Side-chain swaps in a minibinder against a TIGR03067 domain-containing protein

The starting design was a helical minibinder of 64 residues, set with its second and third helices against the strands and loops of a TIGR03067 domain-containing protein from Gemmatimonadota. All structures were predicted, and every effect was inferred by comparing modelled interfaces, with nothing measured.

Target sequence: MQLRQMLAVIGLVLVSSFFPVPSEAQAQIAGNWELSSQGPRGGDQTMTLVVEMNDGEMTGTLTLQRMGEHTLEDVSVDGAEFSFSVTLSMRGNSFKQKFSGTVDGDEMSGAISGARGQRVFTGKRVG

Starting binder sequence: PSPVRRLAERRAREYDFDNTERDFLEVVVRNLERAGERGMSVAEQARELELAVADLLEIRRRAQ

Modelled complex:
Amino acid sequence: MQLRQMLAVIGLVLVSSFFPVPSEAQAQIAGNWELSSQGPRGGDQTMTLVVEMNDGEMTGTLTLQRMGEHTLEDVSVDGAEFSFSVTLSMRGNSFKQKFSGTVDGDEMSGAISGARGQRVFTGKRVG
Amino acid sequence: PSPVRRLAERRAREYDFDNTERDFLEVVVRNLERAGERGMSVAEQARELELAVADLLEIRRRAQ
């Protein structure tokens, strides 16, 4: 049947679909996010995260409601998983807070590691 | 807990510091406790803690 050989030629279309598909998780993390973290016995916190993805490179800024704007460092994106750090310095003291988590559409969640240990955070896309 | 640590905890409750502000104070307290082991007086440790608290409050004020 000549039409069955035409179905085998459809494999040429499948070859064209062998192009690497851009990571949807990397594209998903790009944008503006509002993050929140709740701590036991007070310490609740909101933050703004702005992420740009340029040629697979993640860059951005974390704005702490009370401690200002910090550039993302030690960034990593792998599928839906991400991590980054911010460094805070004051009065000759310096420490890092490391954020790690996953992106799912317009939501993200994960953990923050700081001087007093780990706490959870969640986030929602706002732009 | 050391006197400077108790002071830091009191200030964190008094000013309702958030998690990042409290993490900063933790680093400050650890450094002051270490300095105390090396001879810094309790009074000087308290003074340095109060300066760190004042800095946090100033940063908060500017962010409002």
């Amino acid at each position: 049947m000549q039409l069955r050989q035409m179905l085998a030629v459809i494999g040429l279309v499948l070859v064209s679909s062998f192009f690497p598909v851009p990571s949807e998780a990397q594209a998903q993390i790009a944008g503006n996010w509002e993050l929140s973290s709740q701590g036991p016995r007070g310490g609740d916190q909101t933050m703004t995260l702005v992420v740009e993805m340029n040629d697979g490179e993640m860059t951005g800024t974390l704005t702490l409601q009370r401690m200002g704007e910090h550039t993302l460092e030690d960034v990593s994106v792998d599928g839906a998983e991400f991590s980054f750090s911010v460094t805070l310095s004051m009065r000759g003291n310096s420490f890092k807070q490391k954020f790690s988590g996953t992106v799912d559409g317009d939501e993200m969640s994960g953990a923050i590691s700081g001087a007093r240990g780990q706490r959870v955070f969640t986030g929602k896309r706002v732009g | 807990p050391s006197p400077v640590r108790r002071l830091a905890e009191r200030r964190a409750r008094e000013y309702d510091f958030d998690n990042t502000e409290r993490d900063f104070l933790e680093v400050v307290v650890r450094n002051l406790e270490r300095a105390g082991e090396r001879g810094m007086s309790v009074a000087e440790q308290a003074r340095e803690l109060e300066l760190a608290v004042a800095d946090l409050l100033e940063i908060r004020r500017r962010a409002q």

Helix 2 formed the center of the interface. Its Asp23 paired with target Arg116 and Arg119, Glu21 paired with target Arg66, and Phe24 rested on target Met90 and Phe95. Helix 3 lay alongside, covering target Met67, Met90 and Arg91. In each round, swaps were made in the parent sequence, the best design up to that point, and judged against it.

Round 1 tested Asp18Leu, which gave a predicted loss. In the loop before helix 2, the aspartate had touched target Gln45, and leucine reached target Gln65 and Arg66 as well. Nearby, however, binder Thr20 lost its hydrogen bond to target Gln97 and its packing against that residue and Leu64. The added contact probably did not repay this disturbance.

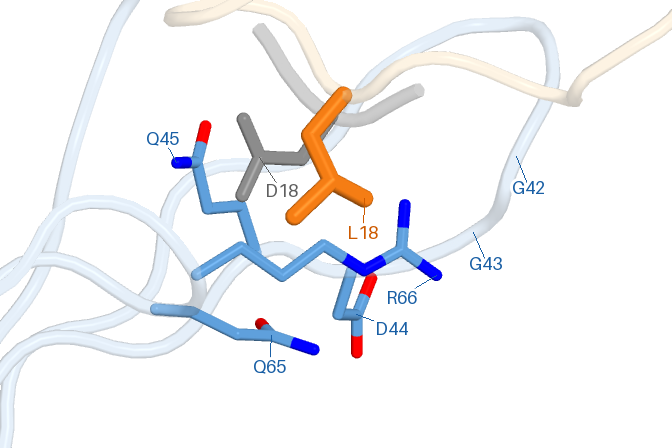
Asp18Leu, with the old side chain in gray, the new one in orange, and target residues including Gln45, Gln65 and Arg66 in blue. Throughout, dashed lines are the polar contacts of just the one model drawn; the description keeps to bonds found in a majority of the models.

In round 2, Asp23Leu was predicted to destabilize the complex severely. Besides its salt bridges, the aspartate had hydrogen-bonded to target Gln97 and the Arg116 backbone while fitting against Phe95, Gly114 and Ala115. The variant could not be placed reliably on the target. Leucine resembles aspartate in shape, but would put hydrocarbon among groups that need polar partners.

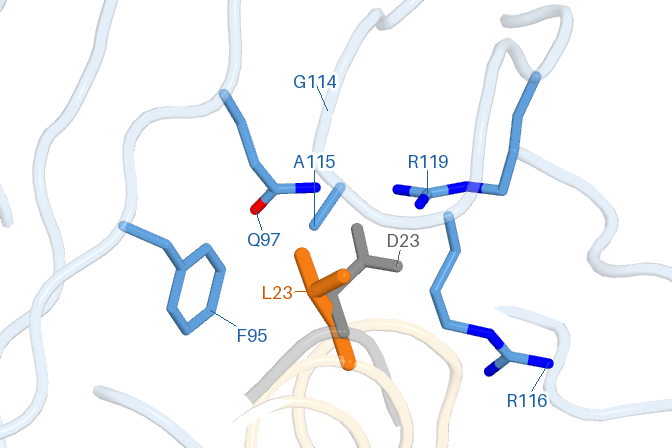
Asp23Leu among target Phe95, Gln97, Arg116 and Arg119.

Round 3 tried Asp23His, and the predicted loss was again large. No dependable binding arrangement emerged. Histidine can form hydrogen bonds, but its ring is bulkier than a carboxylate and has no negative charge, which may have made it a poor neighbor for the target arginines.

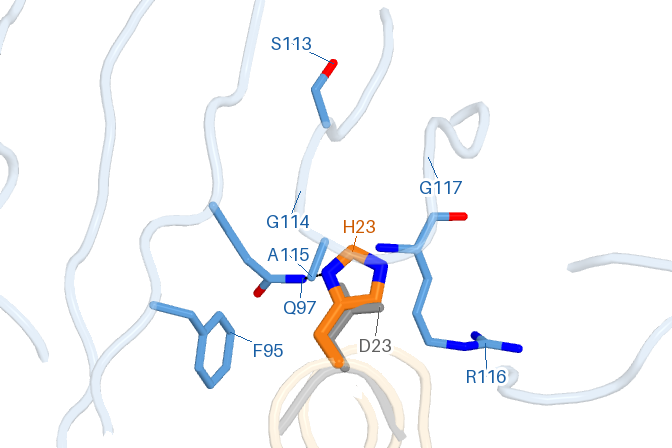
Asp23His beside target Phe95, Gln97, Ala115 and Arg116.

Round 4 combined Asp23Asn/Phe24Tyr and produced a large predicted loss. Asparagine removed the charge facing target Arg116 and Arg119, while tyrosine added a hydroxyl to the ring that had lain on target Met90 and Phe95. The binder's placement became uncertain, and the effects of the swaps could not be separated.

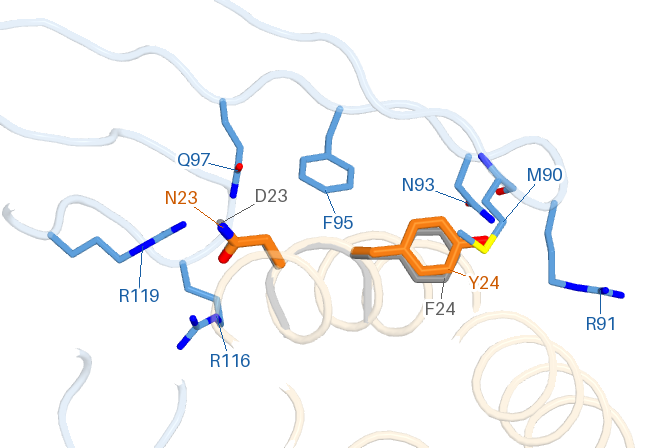
Asp23Asn/Phe24Tyr laid onto the parent's pose, with target Met90, Phe95, Arg116 and Arg119.

Asp55Ser, in round 5, was predicted to stabilize the complex. Serine gave up a salt bridge from helix 3 to target Arg91 but stayed in contact with that residue and Met90. Binder Phe24 now reached target Asn93 and binder Ala63 met target Arg66, although binder Thr20 drew away from target Leu64. The salt bridge was apparently dispensable, and a smaller side chain may have let the helices settle more favorably. This variant became the parent sequence.

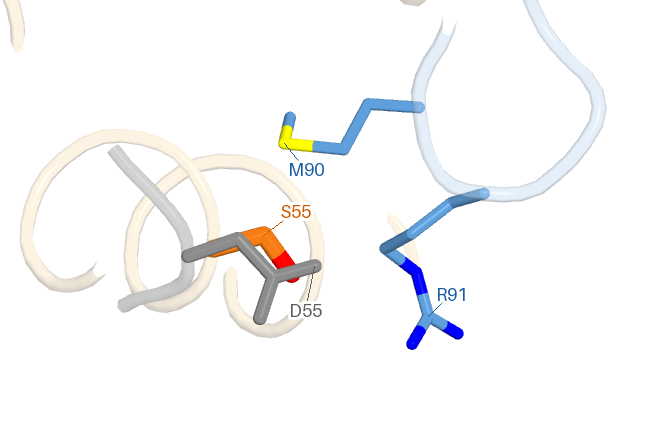
Asp55Ser next to target Met90 and Arg91.

Round 6 introduced Asp23Trp, at a large predicted loss. The modelled complex was too uncertain for its contacts to be read. An indole ring was probably too big for the space that aspartate had occupied between target Phe95 and Arg116, and it could not replace the salt bridges.

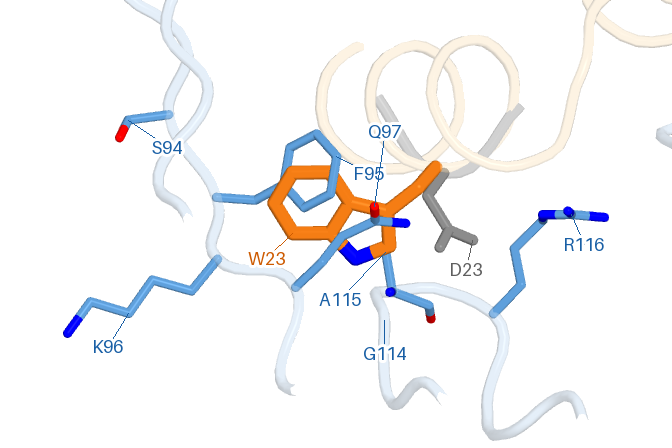
Asp23Trp superimposed on the parent's pose, near target Phe95, Gln97, Ala115 and Arg116.

For Phe24Trp/Ala63Glu, in round 7, the result was a predicted loss. Tryptophan retained the contacts with target Met90, Asn93 and Phe95 and added a hydrogen bond to the Asn93 backbone. At the end of helix 3, alanine had touched target Arg66, whereas glutamate found no lasting partner despite its complementary charge. Either swap could have been responsible.

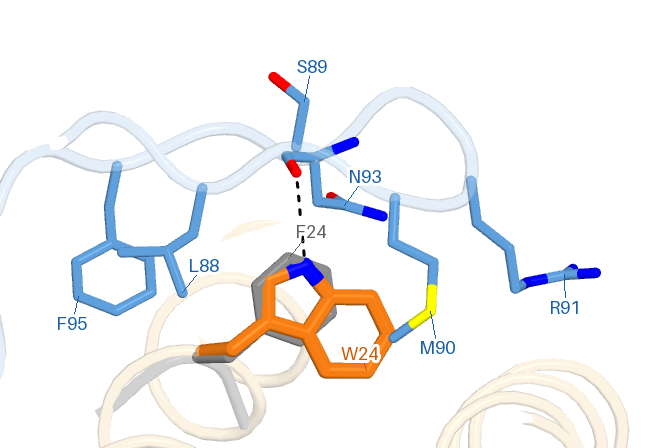
Phe24Trp with target Leu88, Met90, Asn93 and Phe95.

Round 8 examined Thr20Ala, which left predicted stability essentially unchanged. Near the start of helix 2, threonine had hydrogen-bonded to target Gln45 and Gln97 and leaned on Met67. Alanine only grazed these residues. Binder Asp18 also lost contact with target Gln45, while binder Phe24 gained target Leu88. The threonine's hydrogen bonds seemed to bring little net benefit, as can happen when polar groups must give up water to pair. The swap was not kept.

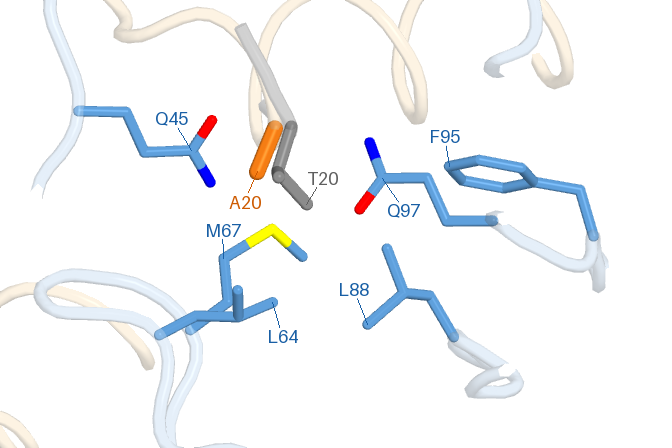
Thr20Ala facing target Gln45, Leu64, Met67 and Gln97.

In round 9, Asp23Gly made no appreciable difference to predicted stability. Glycine lacked the aspartate's salt bridges and hydrogen bonds and merely brushed target Phe95, Ala115 and Arg116. Elsewhere, binder Phe24 reached target Leu88, binder Ser55 left target Arg91, and binder Arg22 came close to the similarly charged target Arg116. Lost bonds alone therefore could not explain the earlier results at position 23. More plausibly, the site tolerated being empty but resisted a side chain that took up room without supplying negative charge. The parent sequence retained Asp23.

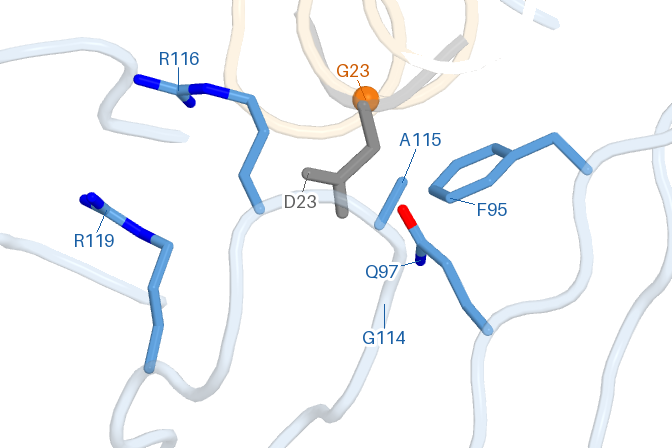
Asp23Gly with target Phe95, Ala115, Arg116 and Arg119.

Round 10 paired Asp23Asn/Leu56Glu, which was predicted to destabilize the complex greatly. No trustworthy placement was obtained. The pair neutralized position 23 and put a charge where leucine on helix 3 had covered target Met67 and Met90. Both changes were plausible liabilities, and since asparagine was never tested alone, its share remained unknown.

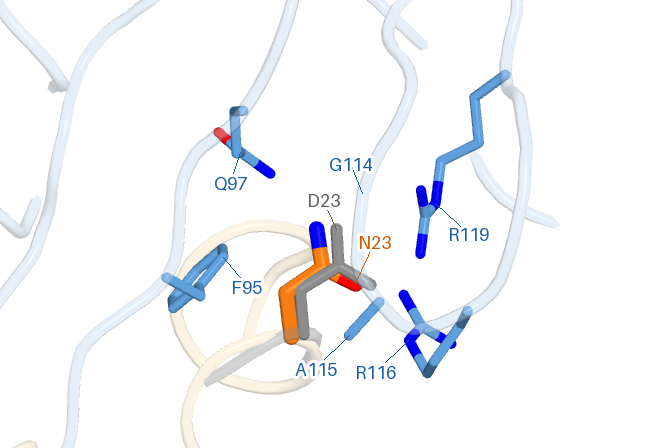
Asp23Asn overlaid on the parent's pose, among target Phe95, Gln97, Arg116 and Arg119.

Glu21Tyr followed in round 11 and brought a large predicted loss. Tyrosine still lay against target Arg66 and Met67, but the salt bridge to Arg66 gave way to a hydrogen bond with its backbone. Binder Asp16 lost its own backbone hydrogen bond to that arginine, and packing lapsed between binder Thr20 and target Gln97 and between binder Asp23 and target Ala115. The glutamate may have helped hold this end of helix 2 in position.

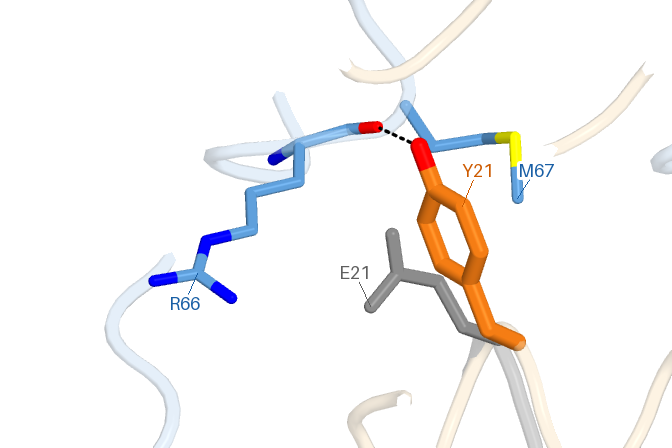
Glu21Tyr against target Arg66 and Met67.

Round 12 tested Asp16Arg/Thr20Leu, and the complex was predicted to be much less stable. The new arginine kept the loop's backbone hydrogen bond to target Arg66 but brought positive charge near target Arg41. Leucine touched target Leu64 and Gln97 without the threonine's hydrogen bonds, and binder Leu56 parted from target Met67. Charge repulsion, crowding at position 20, or both could have accounted for the result.

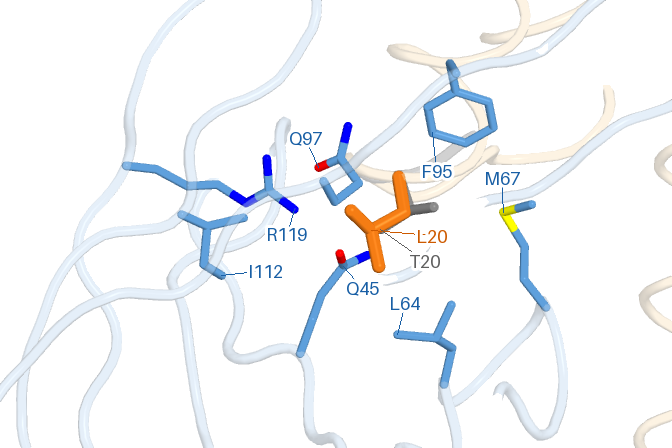
Thr20Leu among target Gln45, Leu64, Met67 and Gln97.

Round 13 combined Thr20Ala/Arg22Leu and yielded a predicted gain. Alanine gave up the threonine's hydrogen bonds but rested on target Met67. The arginine at position 22 had lain against target Arg116, and leucine preserved that contact while extending to target Pro40. Binder Asn19 also formed new hydrogen bonds with target Gln45 and the Gln38 backbone. Because Thr20Ala alone had been neutral in the same parent, the gain pointed to Arg22Leu, alone or in concert with it, perhaps through removal of a positive charge beside a target arginine. Both swaps entered the parent sequence.

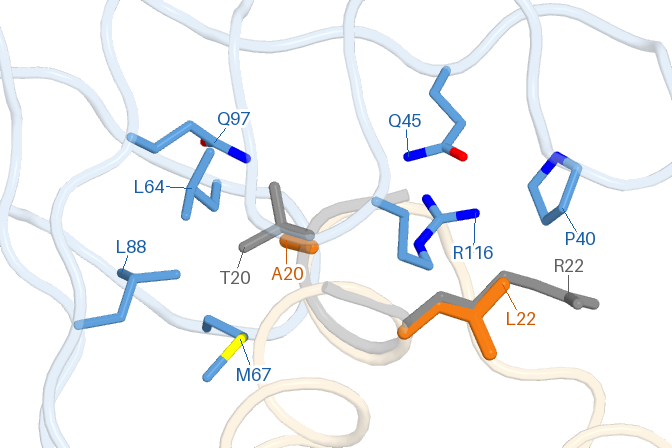
Thr20Ala/Arg22Leu with target Pro40, Gln45, Met67 and Arg116.

With Leu22Ala in round 14, predicted stability stayed about level. Alanine held on to target Arg116 but no longer reached Pro40. That proline was met by binder Asn19, and the backbones of binder Asp16 and Phe17 gained hydrogen bonds to target Arg41. This suggested that removing the arginine had mattered more than adding the leucine's bulk. Leu22 stayed in the parent sequence.

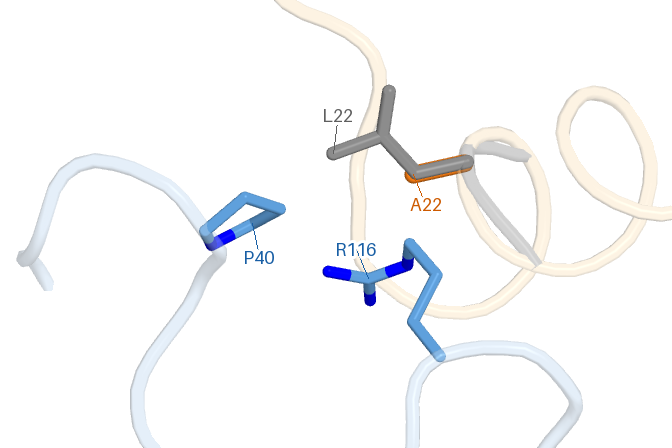
Leu22Ala beside target Pro40 and Arg116.

In round 15, Phe24Met was predicted to stabilize the complex. In this parent, the phenylalanine touched target Leu88, Ser89, Met90, Asn93 and Phe95. Methionine kept all of these and added target Met67, which binder Leu56 relinquished. Next door, binder Asp23 regained contact with target Ala115 and hydrogen-bonded to its backbone. A flexible, unbranched chain probably followed this largely hydrophobic surface better than a rigid ring. The swap was carried forward.

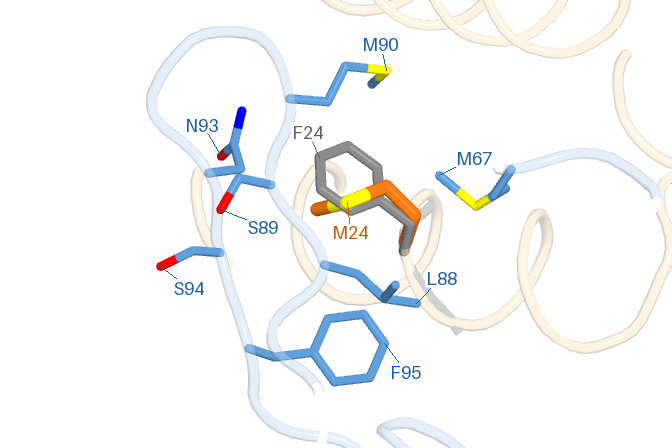
Phe24Met against target Met67, Leu88, Met90 and Phe95.

Round 16 tried Leu51Lys, with neither a clear predicted gain nor a loss. Like the leucine, lysine on helix 3 lay along target Arg91, although it now brought like charges together. Binder Asp23 lost its hydrogen bond to the target Ala115 backbone. The contacts did not explain why these changes cost so little, and the swap was set aside.

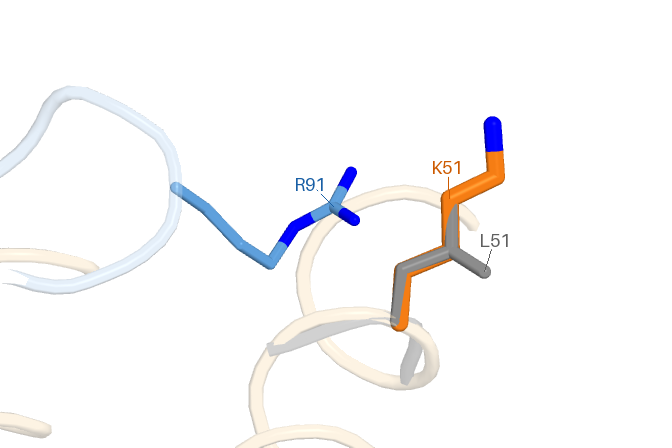
Leu51Lys alongside target Arg91.

The best design overall came from round 15 and carried Thr20Ala/Arg22Leu/Phe24Met/Asp55Ser. It showed a large predicted gain over the starting design, and its interface was modelled with confidence.

Final binder sequence: PSPVRRLAERRAREYDFDNAELDMLEVVVRNLERAGERGMSVAEQARELELAVASLLEIRRRAQ

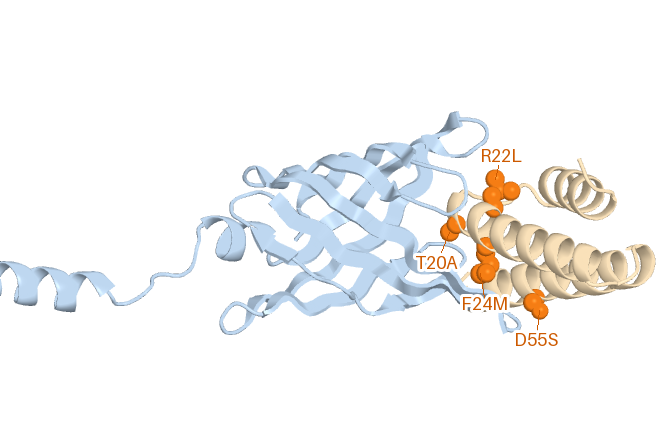
The whole final complex, with the target in pale blue, the binder in pale orange, and the side chains that differ from the start as orange spheres.

Taken together, the predictions favored a binder whose second helix carried the interface, offering acids to the target's arginines and flexible hydrophobic bulk to its nonpolar patch. Glutamate suited binder position 21, opposite target Arg66. Aspartate suited position 23, opposite target Arg116 and Arg119, although glycine did about as well. Methionine was preferred at position 24, against target Met67, Leu88, Met90 and Phe95. Around this core, the favored binder residues were a small alanine or threonine at position 20, an uncharged leucine or alanine at 22, and serine over aspartate at 55.

The predictions argued against leucine, histidine or tryptophan at binder position 23, tyrosine at 21 and leucine at 18. Arginine at 22 also appeared unfavorable, as did arginine at 16 on the weaker evidence of a paired swap, whereas lysine was tolerated at 51. Added contacts did not ensure a predicted gain, so each side chain was best judged by its size, its charge and its effect on the neighboring contacts.